Mutating a nanobody against a DUF2891 domain-containing protein

The target is a DUF2891 domain-containing protein from Bdelloidea, possibly a single domain of it: MYRRFASLALSCVHREYPNKIAHVLVSDSDAQPPRQLTPAFYGCFDWHSAVHGHWLLARLARIDTTLAAECREALGKSFTKEKLLDEVKYISSDQRQTFERPYGLAWFLQLATELDEWAQEEKEITAEKRI

Starting nanobody, numbered sequentially along the chain: QVQLQESGGGLVQAGGSLRLSCTTSGLTDDDIIESWFRQAPGEEREFVGAILVINGGADYADSVKGRFTISRDNAKNTFYLQMNSLKTEDTAVYYCAAVLLGIDGFLGLRIYWGQGTQVTVSS

All structures and binding outcomes here are computed predictions, and none has been tested by experiment.

Trial 1. F106M, in CDR3, leaves predicted binding unchanged. The phenylalanine rests against target R72, L115, W118, A119 and E122. Methionine reaches all of these except E122, and the neighboring binder L107 picks up target F79. A flexible hydrophobic chain seems to cover this patch about as well as an aromatic ring. The starting design remains the running best.

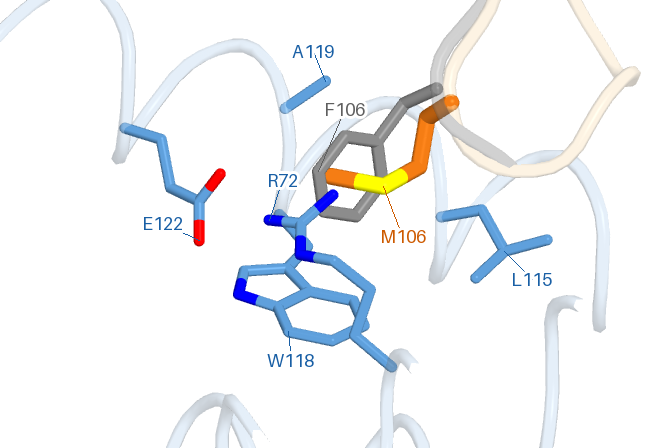
F106M beside target R72, L115, W118, A119 and E122, with the old side chain in gray, the new one in orange and target residues in blue. Here and below, any dashes link polar atoms that lie close in one sampled model; the text counts only contacts that most of the models share.

Trial 2. With I33L in CDR1, the nanobody is about as likely to bind as before, by the model. Isoleucine touches target F108, while leucine also reaches target L105 and L109. Binder D59 gains a hydrogen bond to the backbone of target Y103, and contact with target S92 passes from binder L52 to I54. The extra contacts bring no net benefit, which suggests that either aliphatic isomer suits this hydrophobic surface. I33 stays.

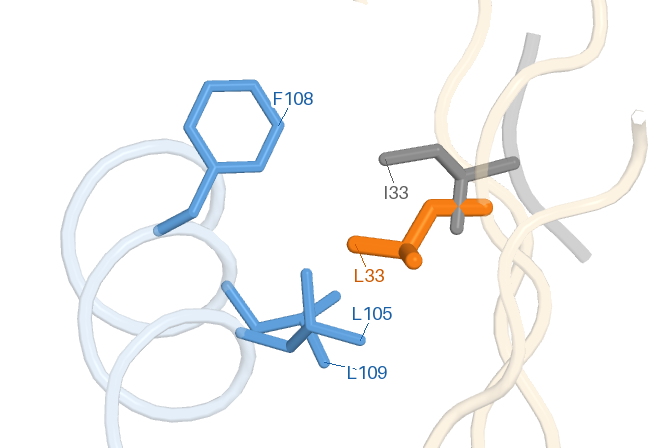
I33L with target L105, F108 and L109.

Trial 3. S35G, also in CDR1, makes no appreciable difference to predicted binding. Serine lies against target L109, and glycine, having no side chain, makes no lasting contact. Framework residues F37 and F47 of the binder also cover that leucine in the running best, so the small serine probably contributes little. The mutation is not kept.

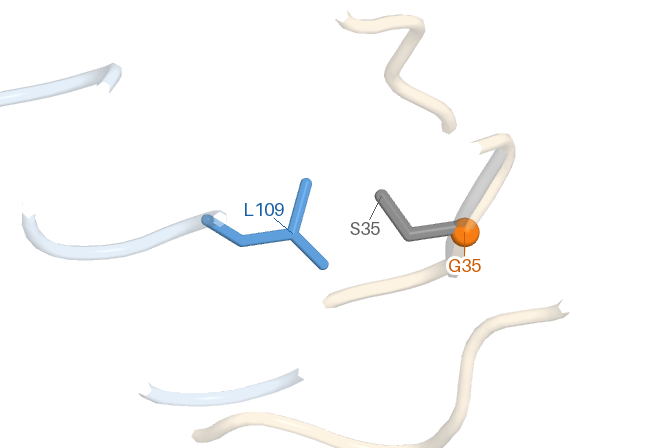
S35G next to target L109.

Trial 4. A50R, in CDR2, makes the nanobody far less likely to bind, by the model. Alanine sits against target L105. With arginine, the complex has no reliable predicted arrangement, so there are no new contacts to interpret. A long, charged side chain plausibly cannot fit where a methyl group meets a leucine, and nearby target R101 may repel it. A50 is retained.

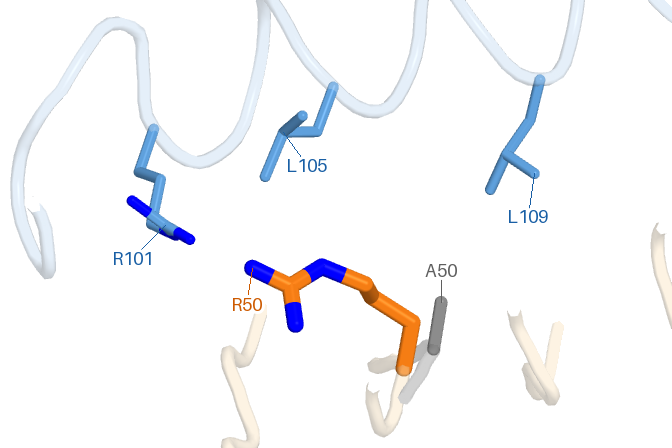
A50R with target R101, L105 and L109.

Trial 5. Predicted binding holds steady with L107I in CDR3. Leucine contacts target R72, L75, L115 and W118. Isoleucine keeps L75 and adds target F79 but gives up the other three, and binder L52 loses target S92. In this background, the new hydrophobic contact may offset those lost. The running best is still the starting design.

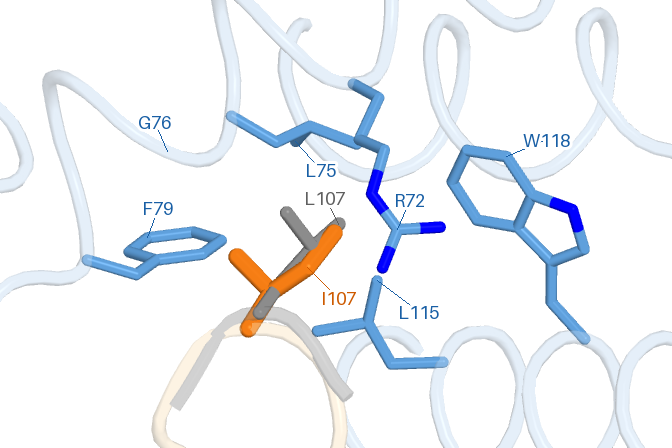
L107I among target R72, L75, G76, F79, L115 and W118.

Trial 6. The CDR2 mutation I54P is predicted to bind more tightly. Isoleucine only grazes target V88 and S92, whereas proline settles against S92, at the end of a target helix. Elsewhere, binder F106 loses target E122. These small changes do not fully explain the gain, but proline restricts the backbone and may hold CDR2 in a shape that fits. I54P enters the running best.

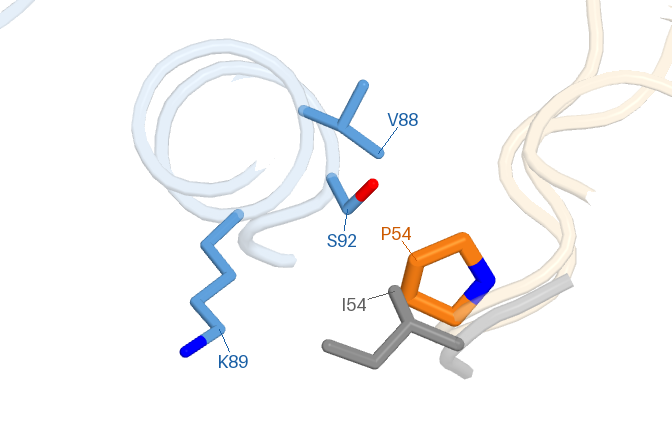
I54P near target V88, K89 and S92.

Trial 7. L109I, in the binder's CDR3, improves predicted binding. In the running best, this leucine touches target L84 and F108. Isoleucine keeps both and adds target F79, A112 and L115, while binder I111 also gains A112. The two isomers are the same size, so shape is the likely cause: branching nearer the backbone appears to fill this hydrophobic hollow more evenly. L109I is carried forward with I54P.

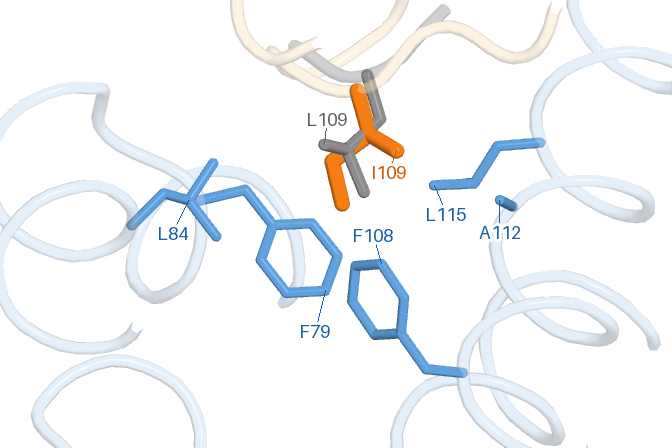
Binder L109I among target F79, L84, F108, A112 and L115.

Trial 8. With L52F in CDR2, the nanobody is more likely to bind, by the model. Leucine at this stage contacts target I91 and L105, and the phenylalanine ring extends that to V88 and S92. Binder N55 gains a hydrogen bond to the backbone of target S93 and a contact with Q97, and binder I33 reaches target L105. Binder I32 and D59 lose target F108 and L105, respectively. A broad nonpolar ring seems to span this mostly aliphatic patch better and may help seat the adjoining loop. The running best now carries I54P, L109I and L52F.

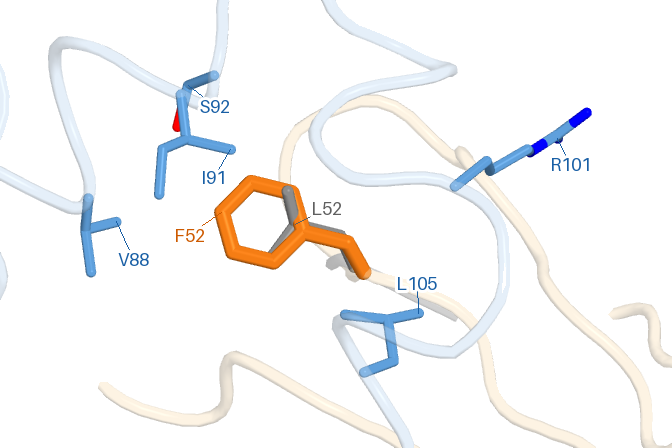
L52F with target V88, I91, S92, R101 and L105.

Trial 9. L107I, tried again in CDR3 on this running best, sharply reduces predicted binding. Leucine now lies against target L75 and F79, while isoleucine only brushes F79 and L115. Binder I32 regains target F108, but binder F52 loses target V88, binder F106 loses target L115, and binder D59 loses its hydrogen bond to the target Y103 backbone. The same mutation is neutral in trial 5, so its effect depends on the background. Together, the mutations adopted since then may leave CDR3 less room to accommodate a different branching pattern. L107 stays.

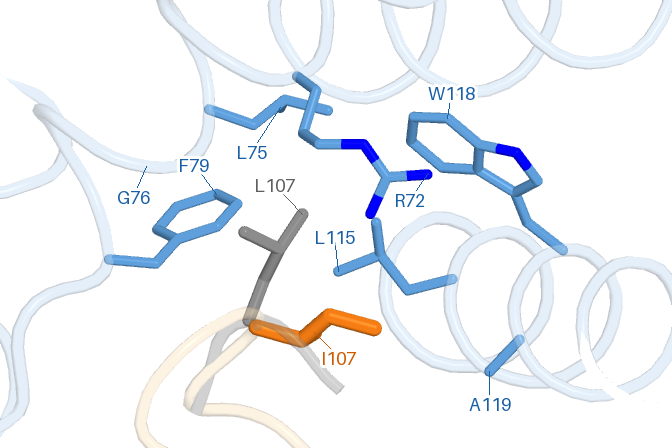
L107I among target R72, L75, G76, F79, L115, W118 and A119.

Trial 10. F52H, in CDR2, is predicted to bind much more weakly. Histidine keeps the contacts with target I91, S92 and L105 but loses V88. The hydrogen bond from binder N55 to the backbone of target S93 gives way to one with R96, and binder D59 loses its bond to target Y103. Binder I32 and D59 regain target F108 and L105, respectively. Taken with the leucine result, this suggests that the site rewards nonpolar area, which a smaller, polar ring supplies poorly. F52 is retained.

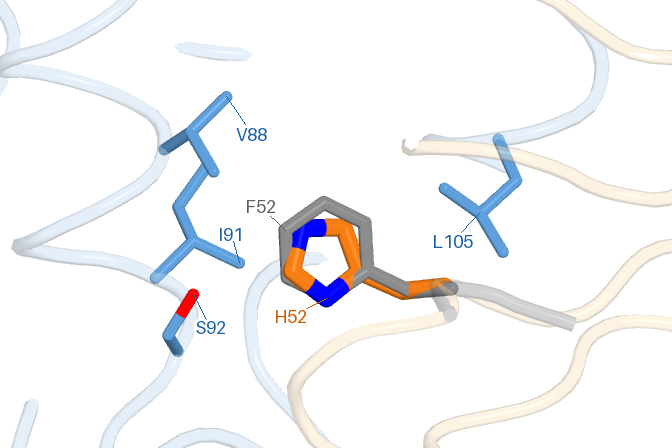
F52H with target V88, I91, S92 and L105.

Trial 11. Predicted binding falls steeply with I33P in CDR1. Isoleucine in the running best contacts target L105, F108 and L109, and proline holds none of them. Hydrogen bonds also disappear between binder A58 and target R101, and from binder D59 and D62 to target Y103. New contacts of binder V99 with target F108 and binder F106 with target E122 do not compensate. Proline has a shorter reach and no backbone NH, so it may both uncover the hydrophobic patch and distort the binder locally. The running best is unchanged.

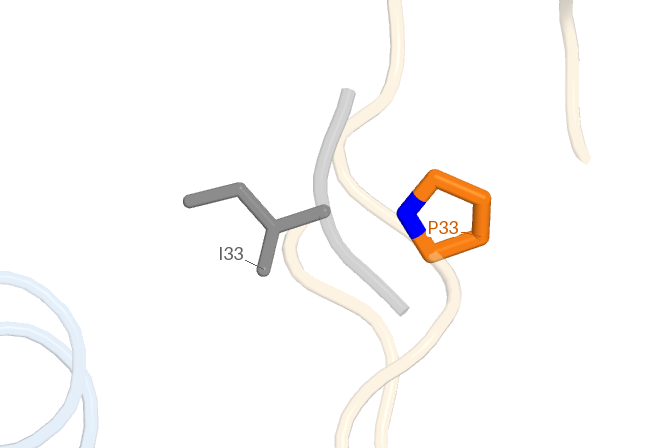
I33P with the old binder laid onto the new pose, where no target residue is close enough to be drawn.

Trial 12. G56N, in CDR2, has essentially no effect on predicted binding. Glycine and asparagine both just skim target Q97, and the added amide forms no hydrogen bond with the target. This position appears to lie at the rim, with room for a small polar side chain but little to gain from it. G56 stays.

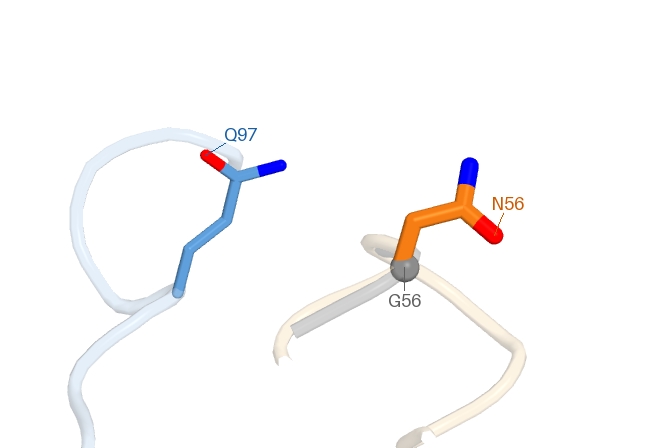
G56N beside target Q97.

Trial 13. I33Y, in CDR1, leaves the nanobody much less likely to bind, by the model. Tyrosine touches the same target L105, F108 and L109 as isoleucine. Binder I32 gains target F108, while binder F52 loses target L105. The contacts alone do not account for so large a drop, though the bulky ring and its hydroxyl may crowd the site and displace F52. With leucine tolerated earlier and proline not, the position seems to need a medium aliphatic chain on an ordinary backbone. The mutation is dropped.

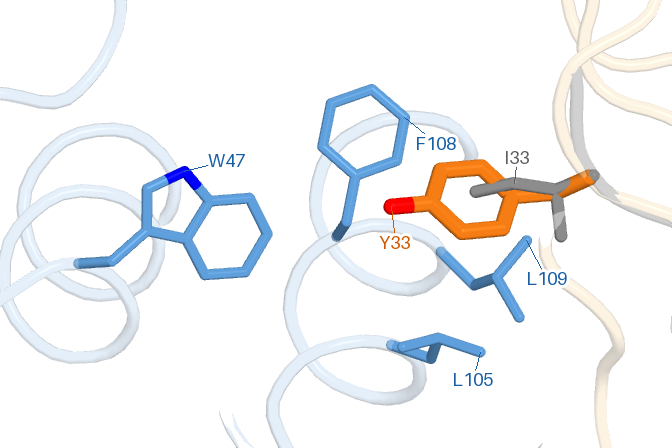
I33Y with target W47, L105, F108 and L109.

Trial 14. D59W, in CDR2, greatly reduces predicted binding. Aspartate touches target P102 and hydrogen-bonds to the backbone of target Y103. Tryptophan lies against target R101, P102 and L105 but loses that bond. Binder I33 and A50 both lose target L105, and binder S35 loses target L109. A salt bridge from binder D30 to target K81 and a contact from binder L107 to target W118 do not make up for this. The indole probably wedges the central surfaces apart while removing a polar anchor. D59 is retained.

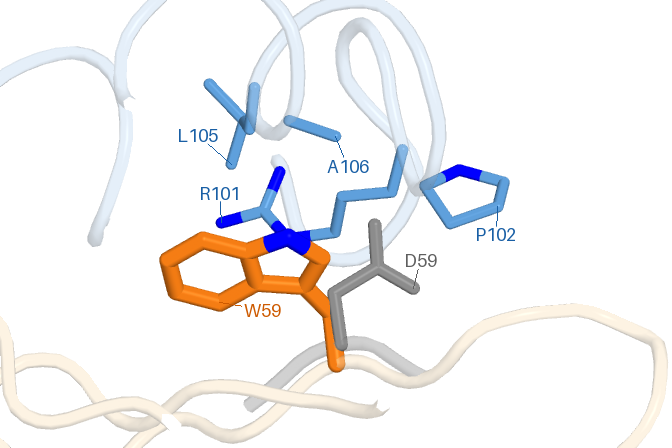
D59W with target R101, P102, L105 and A106, the old binder laid onto the new pose.

Trial 15. With G102N in the binder's CDR3, predicted binding stays about level. Glycine has no persistent target contact, and asparagine only just reaches target K81. Binder D59 loses its contact with target P102. The new side chain seems too peripheral to matter, and the mutation is not kept.

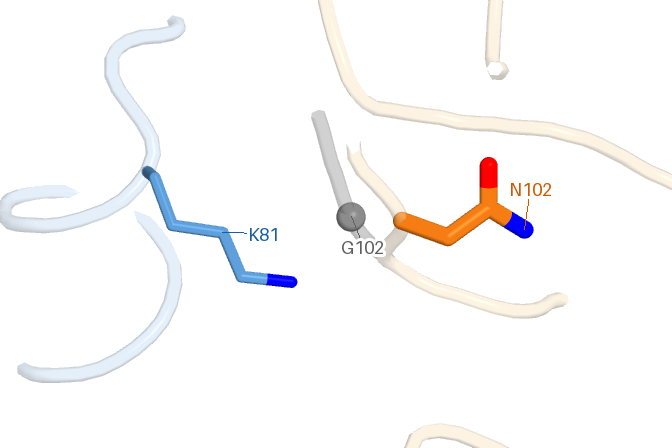
Binder G102N near target K81.

The best design overall is the one from trial 8, carrying L52F, I54P and L109I. It is predicted to bind far more tightly than the starting nanobody, and its interface is modeled with confidence.

Final sequence: QVQLQESGGGLVQAGGSLRLSCTTSGLTDDDIIESWFRQAPGEEREFVGAIFVPNGGADYADSVKGRFTISRDNAKNTFYLQMNSLKTEDTAVYYCAAVLLGIDGFLGIRIYWGQGTQVTVSS

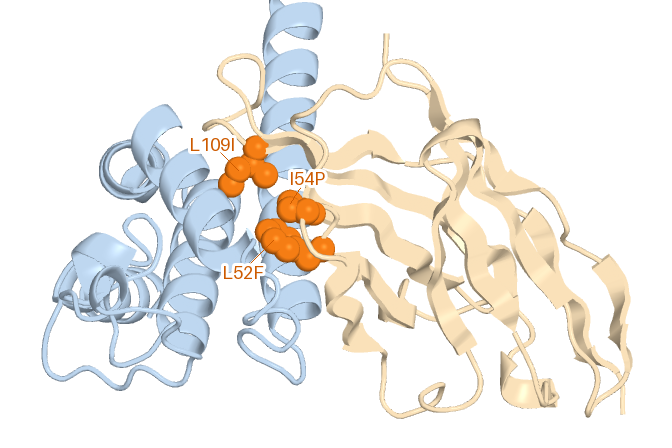
The whole final complex, with the target in pale blue, the binder in pale orange and side chains that differ from the start as orange spheres.

The predictions favor a binder that covers this target's hydrophobic helical surface with closely fitted side chains. At the center, target L105, A106, F108 and L109 are met by binder I33, F37, F47 and A50, with a medium aliphatic residue preferred at 33 and a small one apparently suited to 50. In CDR2, the model favors phenylalanine at 52 against target V88, I91, S92 and L105, and proline at 54 against S92. In CDR3, it favors isoleucine at 109 among target F79, L84, F108, A112 and L115, and leucine at 107 against L75 and F79. Binder position 106 accepts phenylalanine or methionine against target L115 and W118, at least in the starting background.

Along the edge, binder N55, A58, D59 and D62 make hydrogen bonds to the target stretch from I91 to Y103. Of these only D59 is mutated, and the comparison favors keeping its short, polar side chain. The mutations tried at binder positions 35, 56 and 102 matter little. The predictions argue against arginine at 50, tyrosine or proline at 33, histidine at 52 and tryptophan at 59. They also argue against isoleucine at 107 in the final design, even though the starting design tolerates it.